# Substitutions in a minibinder against H-NS/StpA-binding protein 2

The target is H-NS/StpA-binding protein 2 from Yersiniaceae.

Target sequence: MTDTLEYLLTFRKCSSLDSLEKVYDKLNYSIENDTEMSNMYRAADHRRAELVAGKLFDLGKVPKTLWAQVL

Starting binder: NSPEEKKKEDEEKAMLFYLFAARTLLKLKKGKLKSLKHKRKIAQQMENQIKLLIKKGLAKTNKEARKGIALAQEFIALVKAQ

Co-folded model of the target and the binder:
């Protein structure tokens, strides 16, 4: 089972929101397992926050106020 | 471990579900989700998450959970109409 960190490392290969959304769309289309899909969604939002903030965060360490900026 | 940490995790999960439901509904309305099989898979995942949020009591206590559920229900209804 692919966990959230594994998906995050995949998304960290993306240096822009545009490239992130392309990888996200492919994964969203191909993943069949509900738990893996949820893990992927968490990783994508984490990476969106990293790209907006211009810095990396460990899982669970994204500042809560940053989530409002990602929507 | 602590009740405060569990509450923060649940609130974060509700916020992330709201963001997911909002983005995904917008993609559906813009015609950016093309495969009916894929749309139905997403709809099933949304149904599962709605049940989980309700089971955790977040639909009663968390505004983002309620907003996310409403958006997800709209997505599900639109997919069923296709």

All structures and binding changes described here are computational predictions, not experimental observations.

## Leu16Ile

How should the binder variant Leu16Ile rank against the starting design, our initial baseline?

Prediction: Below it. This substitution in helix 1 moves the side-chain branch closer to the backbone, which helices generally tolerate less well. Neither design docks reliably, so contacts cannot explain the result.

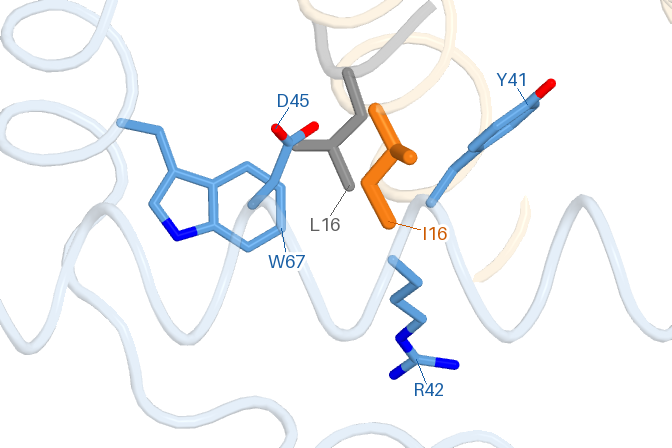
Leu16Ile near target Tyr41, Arg42, Asp45 and Trp67, with the old side chain gray, the new one orange and target residues blue. These views use one predicted model apiece and draw its polar contacts as dashes; the description keeps to bonds found in a majority of the models.

## Lys67Arg

How would you describe the impact of Lys67Arg on binding?

Prediction: Most likely negative. Arginine keeps the positive charge at this helix 3 position. The binder's placement remains uncertain, leaving the cause unclear.

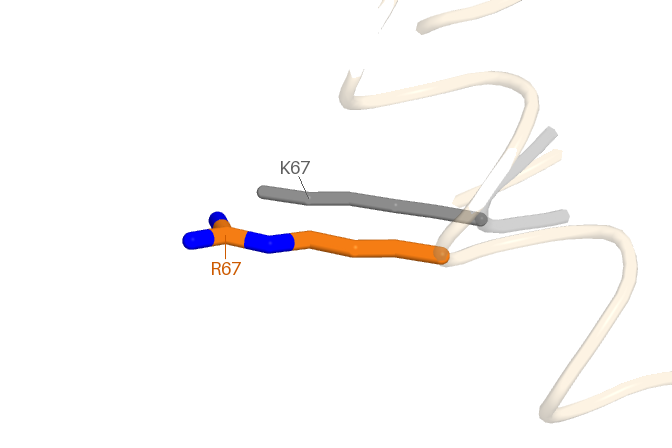
Lys67Arg, with no target residue close enough to draw.

## Leu16Gln/Phe20Leu

What is the binding consequence of Leu16Gln/Phe20Leu?

Prediction: Reduced binding, so the starting design remains the baseline. Both substitutions remove hydrophobic surface from helix 1. That may matter, but neither design gives a dependable complex to inspect.

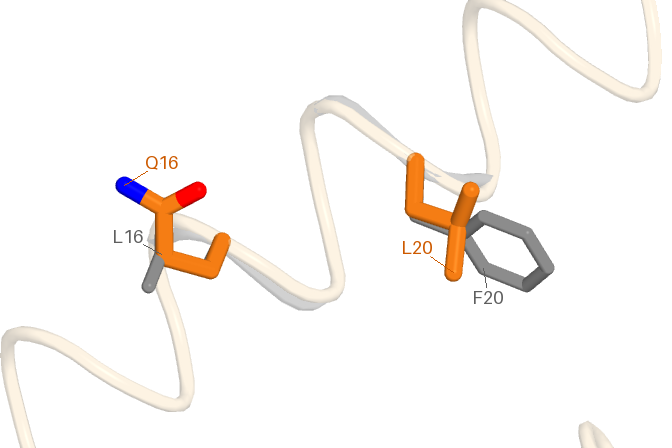
Leu16Gln/Phe20Leu, with the old binder laid onto the new pose and no target residue close enough to draw.

## Lys6Glu/Lys8Glu

Is Lys6Glu/Lys8Glu worth synthesizing if the goal is tighter binding?

Prediction: Likely yes, and it becomes the baseline. With two charges reversed in helix 1, the binder now adopts a credible position on the target. Its Glu8 forms a salt bridge with target Lys64, while Glu6 makes no lasting contact. The charge pairing plausibly helps, although neither substitution is tested alone.

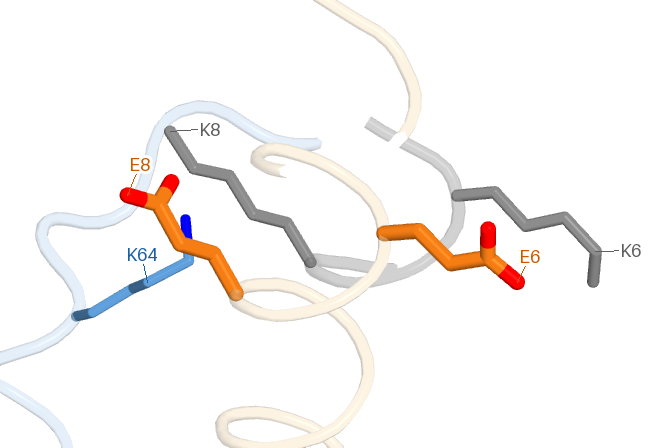
Lys6Glu/Lys8Glu, shown with target Lys64.

## Glu8Pro

Does Glu8Pro reduce the binder's affinity?

Prediction: Yes, the computed affinity falls. Proline cannot keep the salt bridge to target Lys64 and lacks the backbone hydrogen that helps hold a helix together. Either could explain why docking becomes uncertain again.

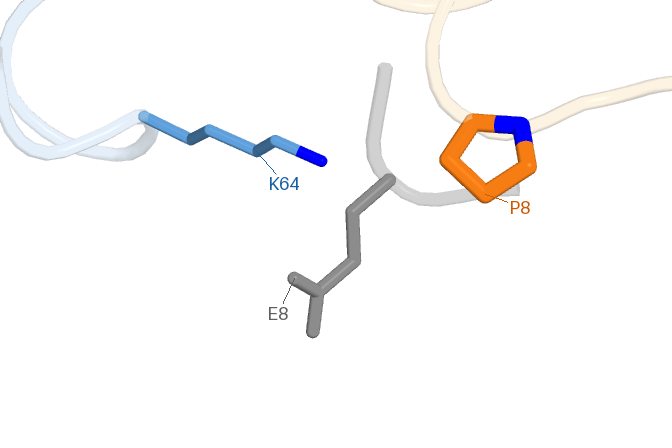
Glu8Pro, shown with target Lys64.

## Lys37Arg/Lys41Phe

Where should Lys37Arg/Lys41Phe rank relative to the baseline?

Prediction: Below it. In the binder's helix 2, Lys37 only grazes target Glu32. Binder Lys41 does more, forming a salt bridge with target Asp34, hydrogen-bonding to the Glu32 backbone and resting against Glu32 and Met37. Phenylalanine can make neither polar interaction, which may be why the variant has no clear placement, though Arg37 could contribute.

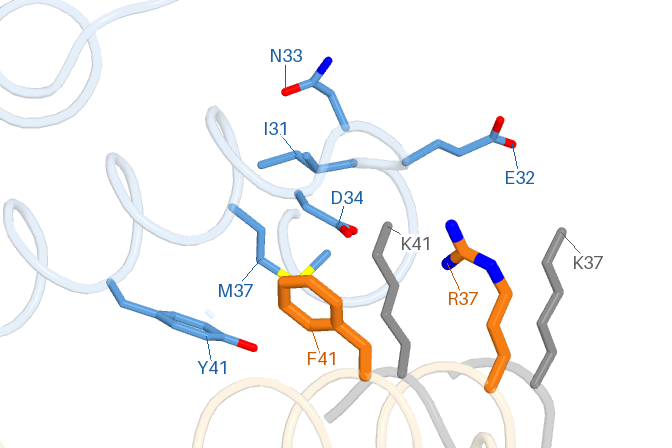
Lys37Arg/Lys41Phe near target Glu32, Asp34 and Met37.

## Arg23Lys

What impact does Arg23Lys have on binding?

Prediction: Most likely a strongly negative one. Arg23, in binder helix 1, forms a salt bridge with target Asp45 and lies against target Arg48 despite their like charges. Lysine keeps the charge, yet reliable docking is lost. The site therefore seems to favor arginine's reach and flat guanidinium group, which can stack with another arginine.

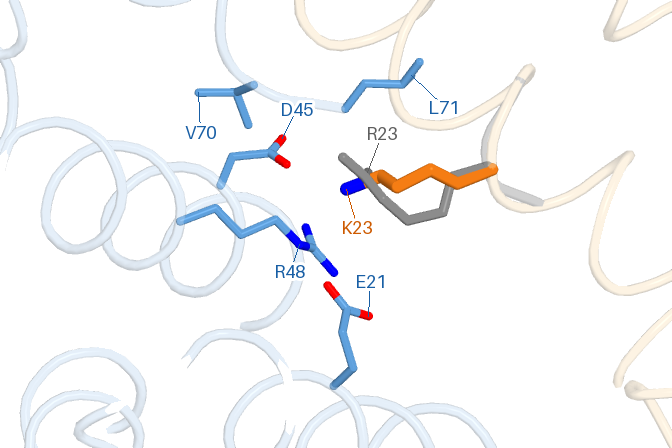
Arg23Lys laid onto the earlier design's pose, with target Glu21, Asp45, Arg48, Val70 and Leu71.

## His38Arg

How would you summarize the consequence of His38Arg?

Prediction: Reduced binding. His38, in binder helix 2, sits against target Asn28 and hydrogen-bonds to its backbone. A long, flexible arginine may fit less well than the compact ring, but the variant's placement is too uncertain to confirm this.

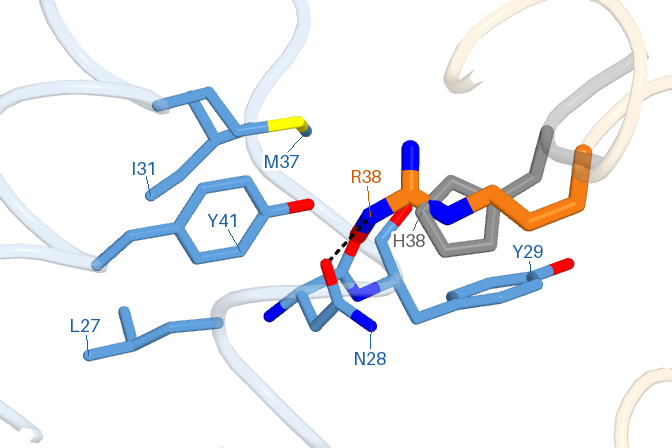
His38Arg near target Asn28, Tyr29 and Ile31.

## Lys13Tyr/Gln45Pro

Is Lys13Tyr/Gln45Pro worth making for tighter binding?

Prediction: No, it probably binds worse. Binder Lys13, in helix 1, has no persistent partner, and Gln45, in helix 2, only brushes target Asp34, Met37 and Tyr41. With so little contact at stake, the loss of a credible complex may reflect proline distorting helix 2, although the substitutions are not separated.

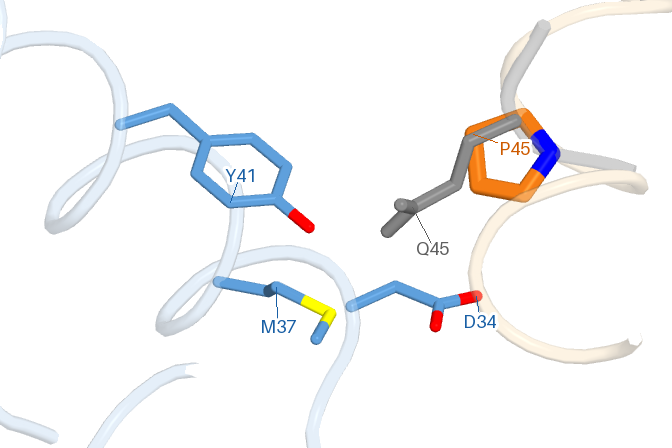
Gln45Pro laid onto the earlier design's pose, with target Asp34, Met37 and Tyr41.

## His38Arg/Lys41Arg

Does His38Arg/Lys41Arg lower affinity?

Prediction: Yes, lower affinity is expected. The variant replaces the helix 2 residues that hydrogen-bond to the target backbone at Asn28 and Glu32, and it no longer docks convincingly. His38Arg is already unfavorable alone, so this says little about Lys41Arg.

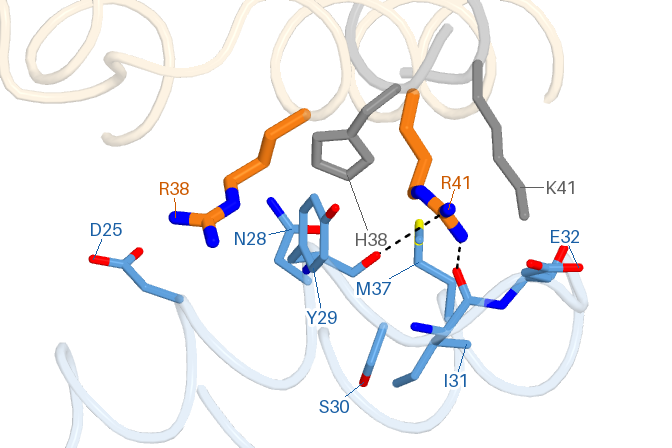
His38Arg/Lys41Arg near target Asn28, Tyr29, Glu32 and Met37.

## Gln45Tyr

How should Gln45Tyr rank against the baseline, which is still Lys6Glu/Lys8Glu?

Prediction: Far above it, and this variant becomes the baseline. Where glutamine only skims the surface, tyrosine settles against target Asp34, Met37, Ser38 and Tyr41 and hydrogen-bonds to Ser38. Its broad, rigid ring probably covers this face of the target helix more fully.

Nearby contacts shift too. Binder His38 gains contact with target Tyr29 but loses its bond to the Asn28 backbone, while binder Lys41 moves its backbone hydrogen bonding from target Glu32 to Asn28 and Tyr29.

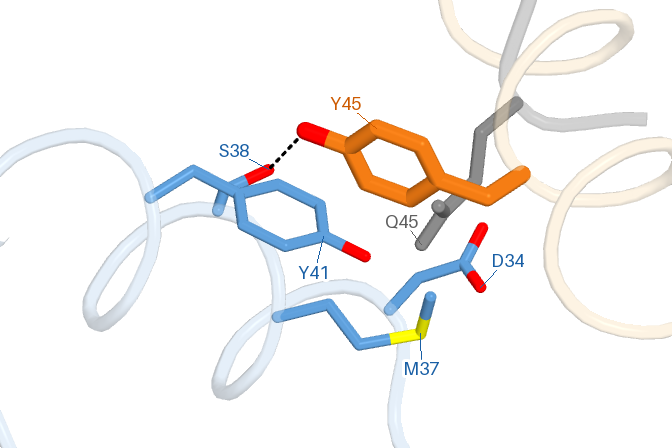
Gln45Tyr with target Asp34, Met37, Ser38 and Tyr41.

## Phe20Leu/Tyr45Thr

How would you describe the effect of Phe20Leu/Tyr45Thr on binding?

Prediction: Strongly negative, most likely. Both new residues still touch target Tyr41, but Thr45 gives up the ring's packing against target Asp34, Met37 and Ser38. New hydrogen bonds, including Thr45 to target Asp34 and binder Gln49 to target Ser38, apparently cannot make up for the lost aromatic surface. Each substitution's share is unknown.

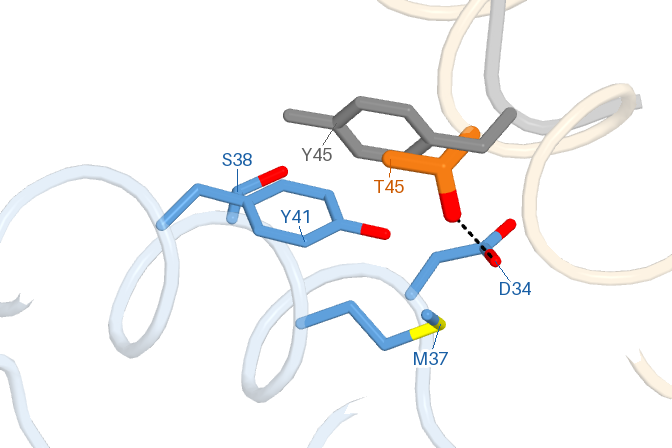
Tyr45Thr with target Asp34, Met37, Ser38 and Tyr41.

## Glu6Lys/Leu26Lys

What does Glu6Lys/Leu26Lys mean for binding?

Prediction: Essentially unaltered binding, so the baseline stays. Neither helix 1 position holds a stable target contact before or after. Unless the effects cancel, Glu6 appears dispensable in this design.

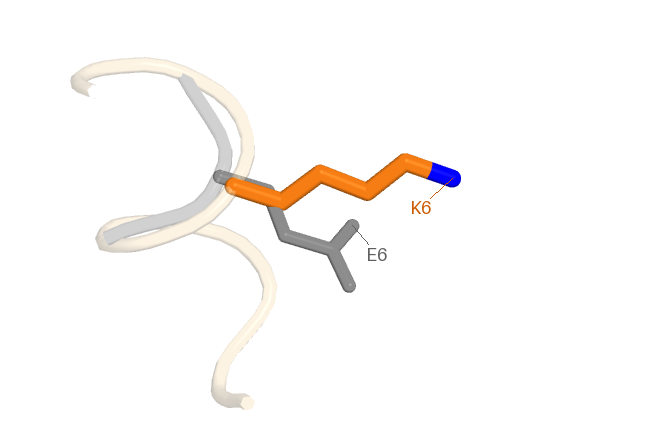
Glu6Lys, with no target residue near enough to show.

## Met15Leu/Leu16Pro

Is Met15Leu/Leu16Pro worth synthesizing for higher affinity?

Prediction: No, it probably binds more weakly. In helix 1, Leu15 preserves methionine's contact with target Trp67. However, Leu16 lies against target Asp45 and Trp67, whereas Pro16 scarcely reaches Asp45. Binder Glu12 also loses contact with Trp67. Lost packing and a disturbed helix are plausible causes, though Met15Leu is not ruled out.

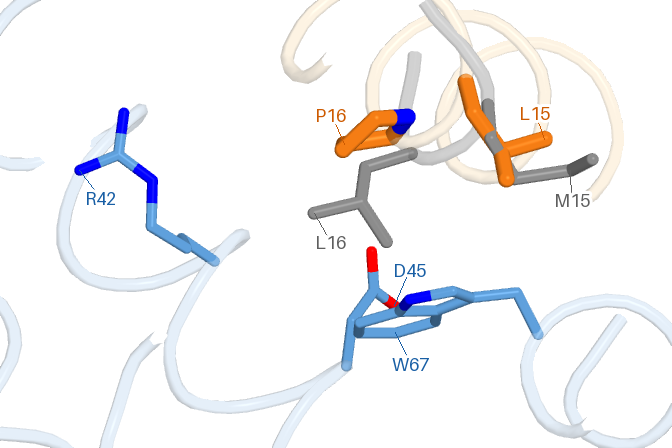
Met15Leu/Leu16Pro with target Arg42, Asp45 and Trp67.

## Leu26Lys/Tyr45Phe

Does Leu26Lys/Tyr45Phe reduce affinity for the target?

Prediction: No, the modelled affinity rises, and both substitutions join the baseline. Phe45 keeps the contacts with target Asp34, Met37, Ser38 and Tyr41 without the hydrogen bond, suggesting that the ring matters more than the hydroxyl. Position 26 still has no regular partner.

Elsewhere, binder Lys13 and Leu16 gain contact with target Arg42, although Lys13 shares its charge. Binder Lys41 loses its bond to target Asn28 and its packing against Ile31 and Glu32. Neither substitution can take sole credit.

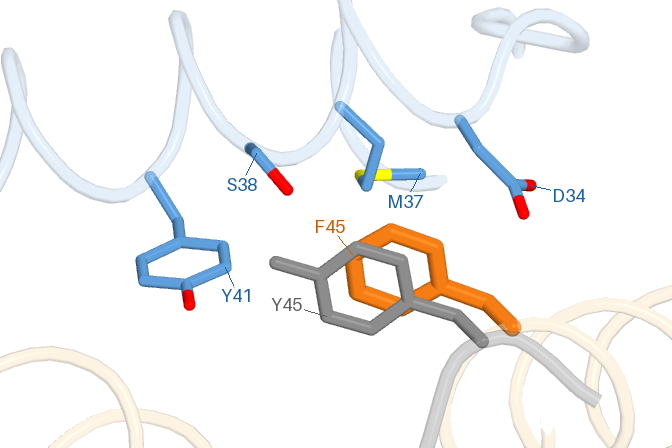
Tyr45Phe with target Asp34, Met37, Ser38 and Tyr41.

## Leu19Phe

Where should Leu19Phe rank against this baseline?

Prediction: About level, so Leu19 stays. In helix 1, phenylalanine retains leucine's contacts with target Asp45, Trp67 and Leu71 and also reaches Val70. Some packing is gained elsewhere, but binder Gln49 loses its hydrogen bond to target Ser38. These changes may offset one another.

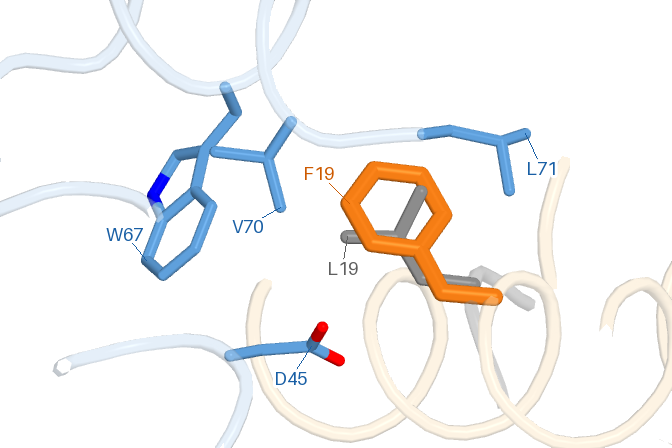
Leu19Phe with target Asp45, Trp67, Val70 and Leu71.

## Lys6Glu/Lys8Glu/Leu26Lys/Gln45Phe

The best design overall carries these four substitutions and is predicted to bind far better than the start, with a confidently modelled interface.

Final binder: NSPEEEKEEDEEKAMLFYLFAARTLKKLKKGKLKSLKHKRKIAQFMENQIKLLIKKGLAKTNKEARKGIALAQEFIALVKAQ

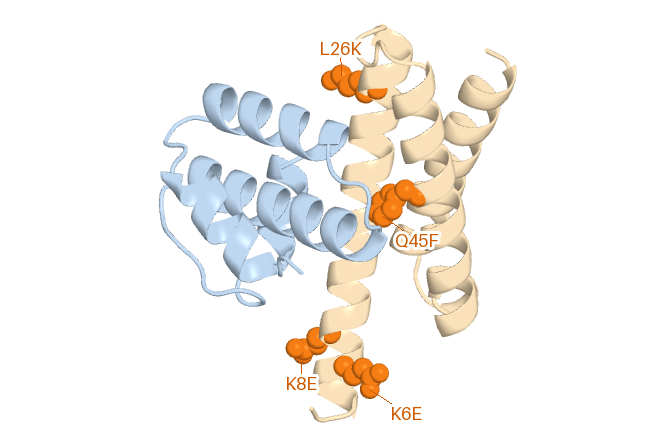
The final complex, with the target pale blue, the binder pale orange and side chains that differ from the start as orange spheres.

On binder helix 2, the predictions favor an aromatic ring at position 45, covering target Asp34, Met37, Ser38 and Tyr41. They also favor keeping His38 and Lys41, which hydrogen-bond to the target backbone between Asn28 and Ile31.

On binder helix 1, they favor arginine at position 23, beside target Asp45 and Arg48. Hydrophobic residues at positions 15, 16 and 19 meet target Trp67, and Phe20 meets target Tyr41, though their individual importance is less certain. Binder Glu8 is reasonable to keep, but its salt bridge to target Lys64 is not among the final contacts.

The predictions argue against prolines within these helices, against shrinking the aromatic residues at positions 20 and 45 together, and against assuming that lysine can replace Arg23 simply because the charge matches.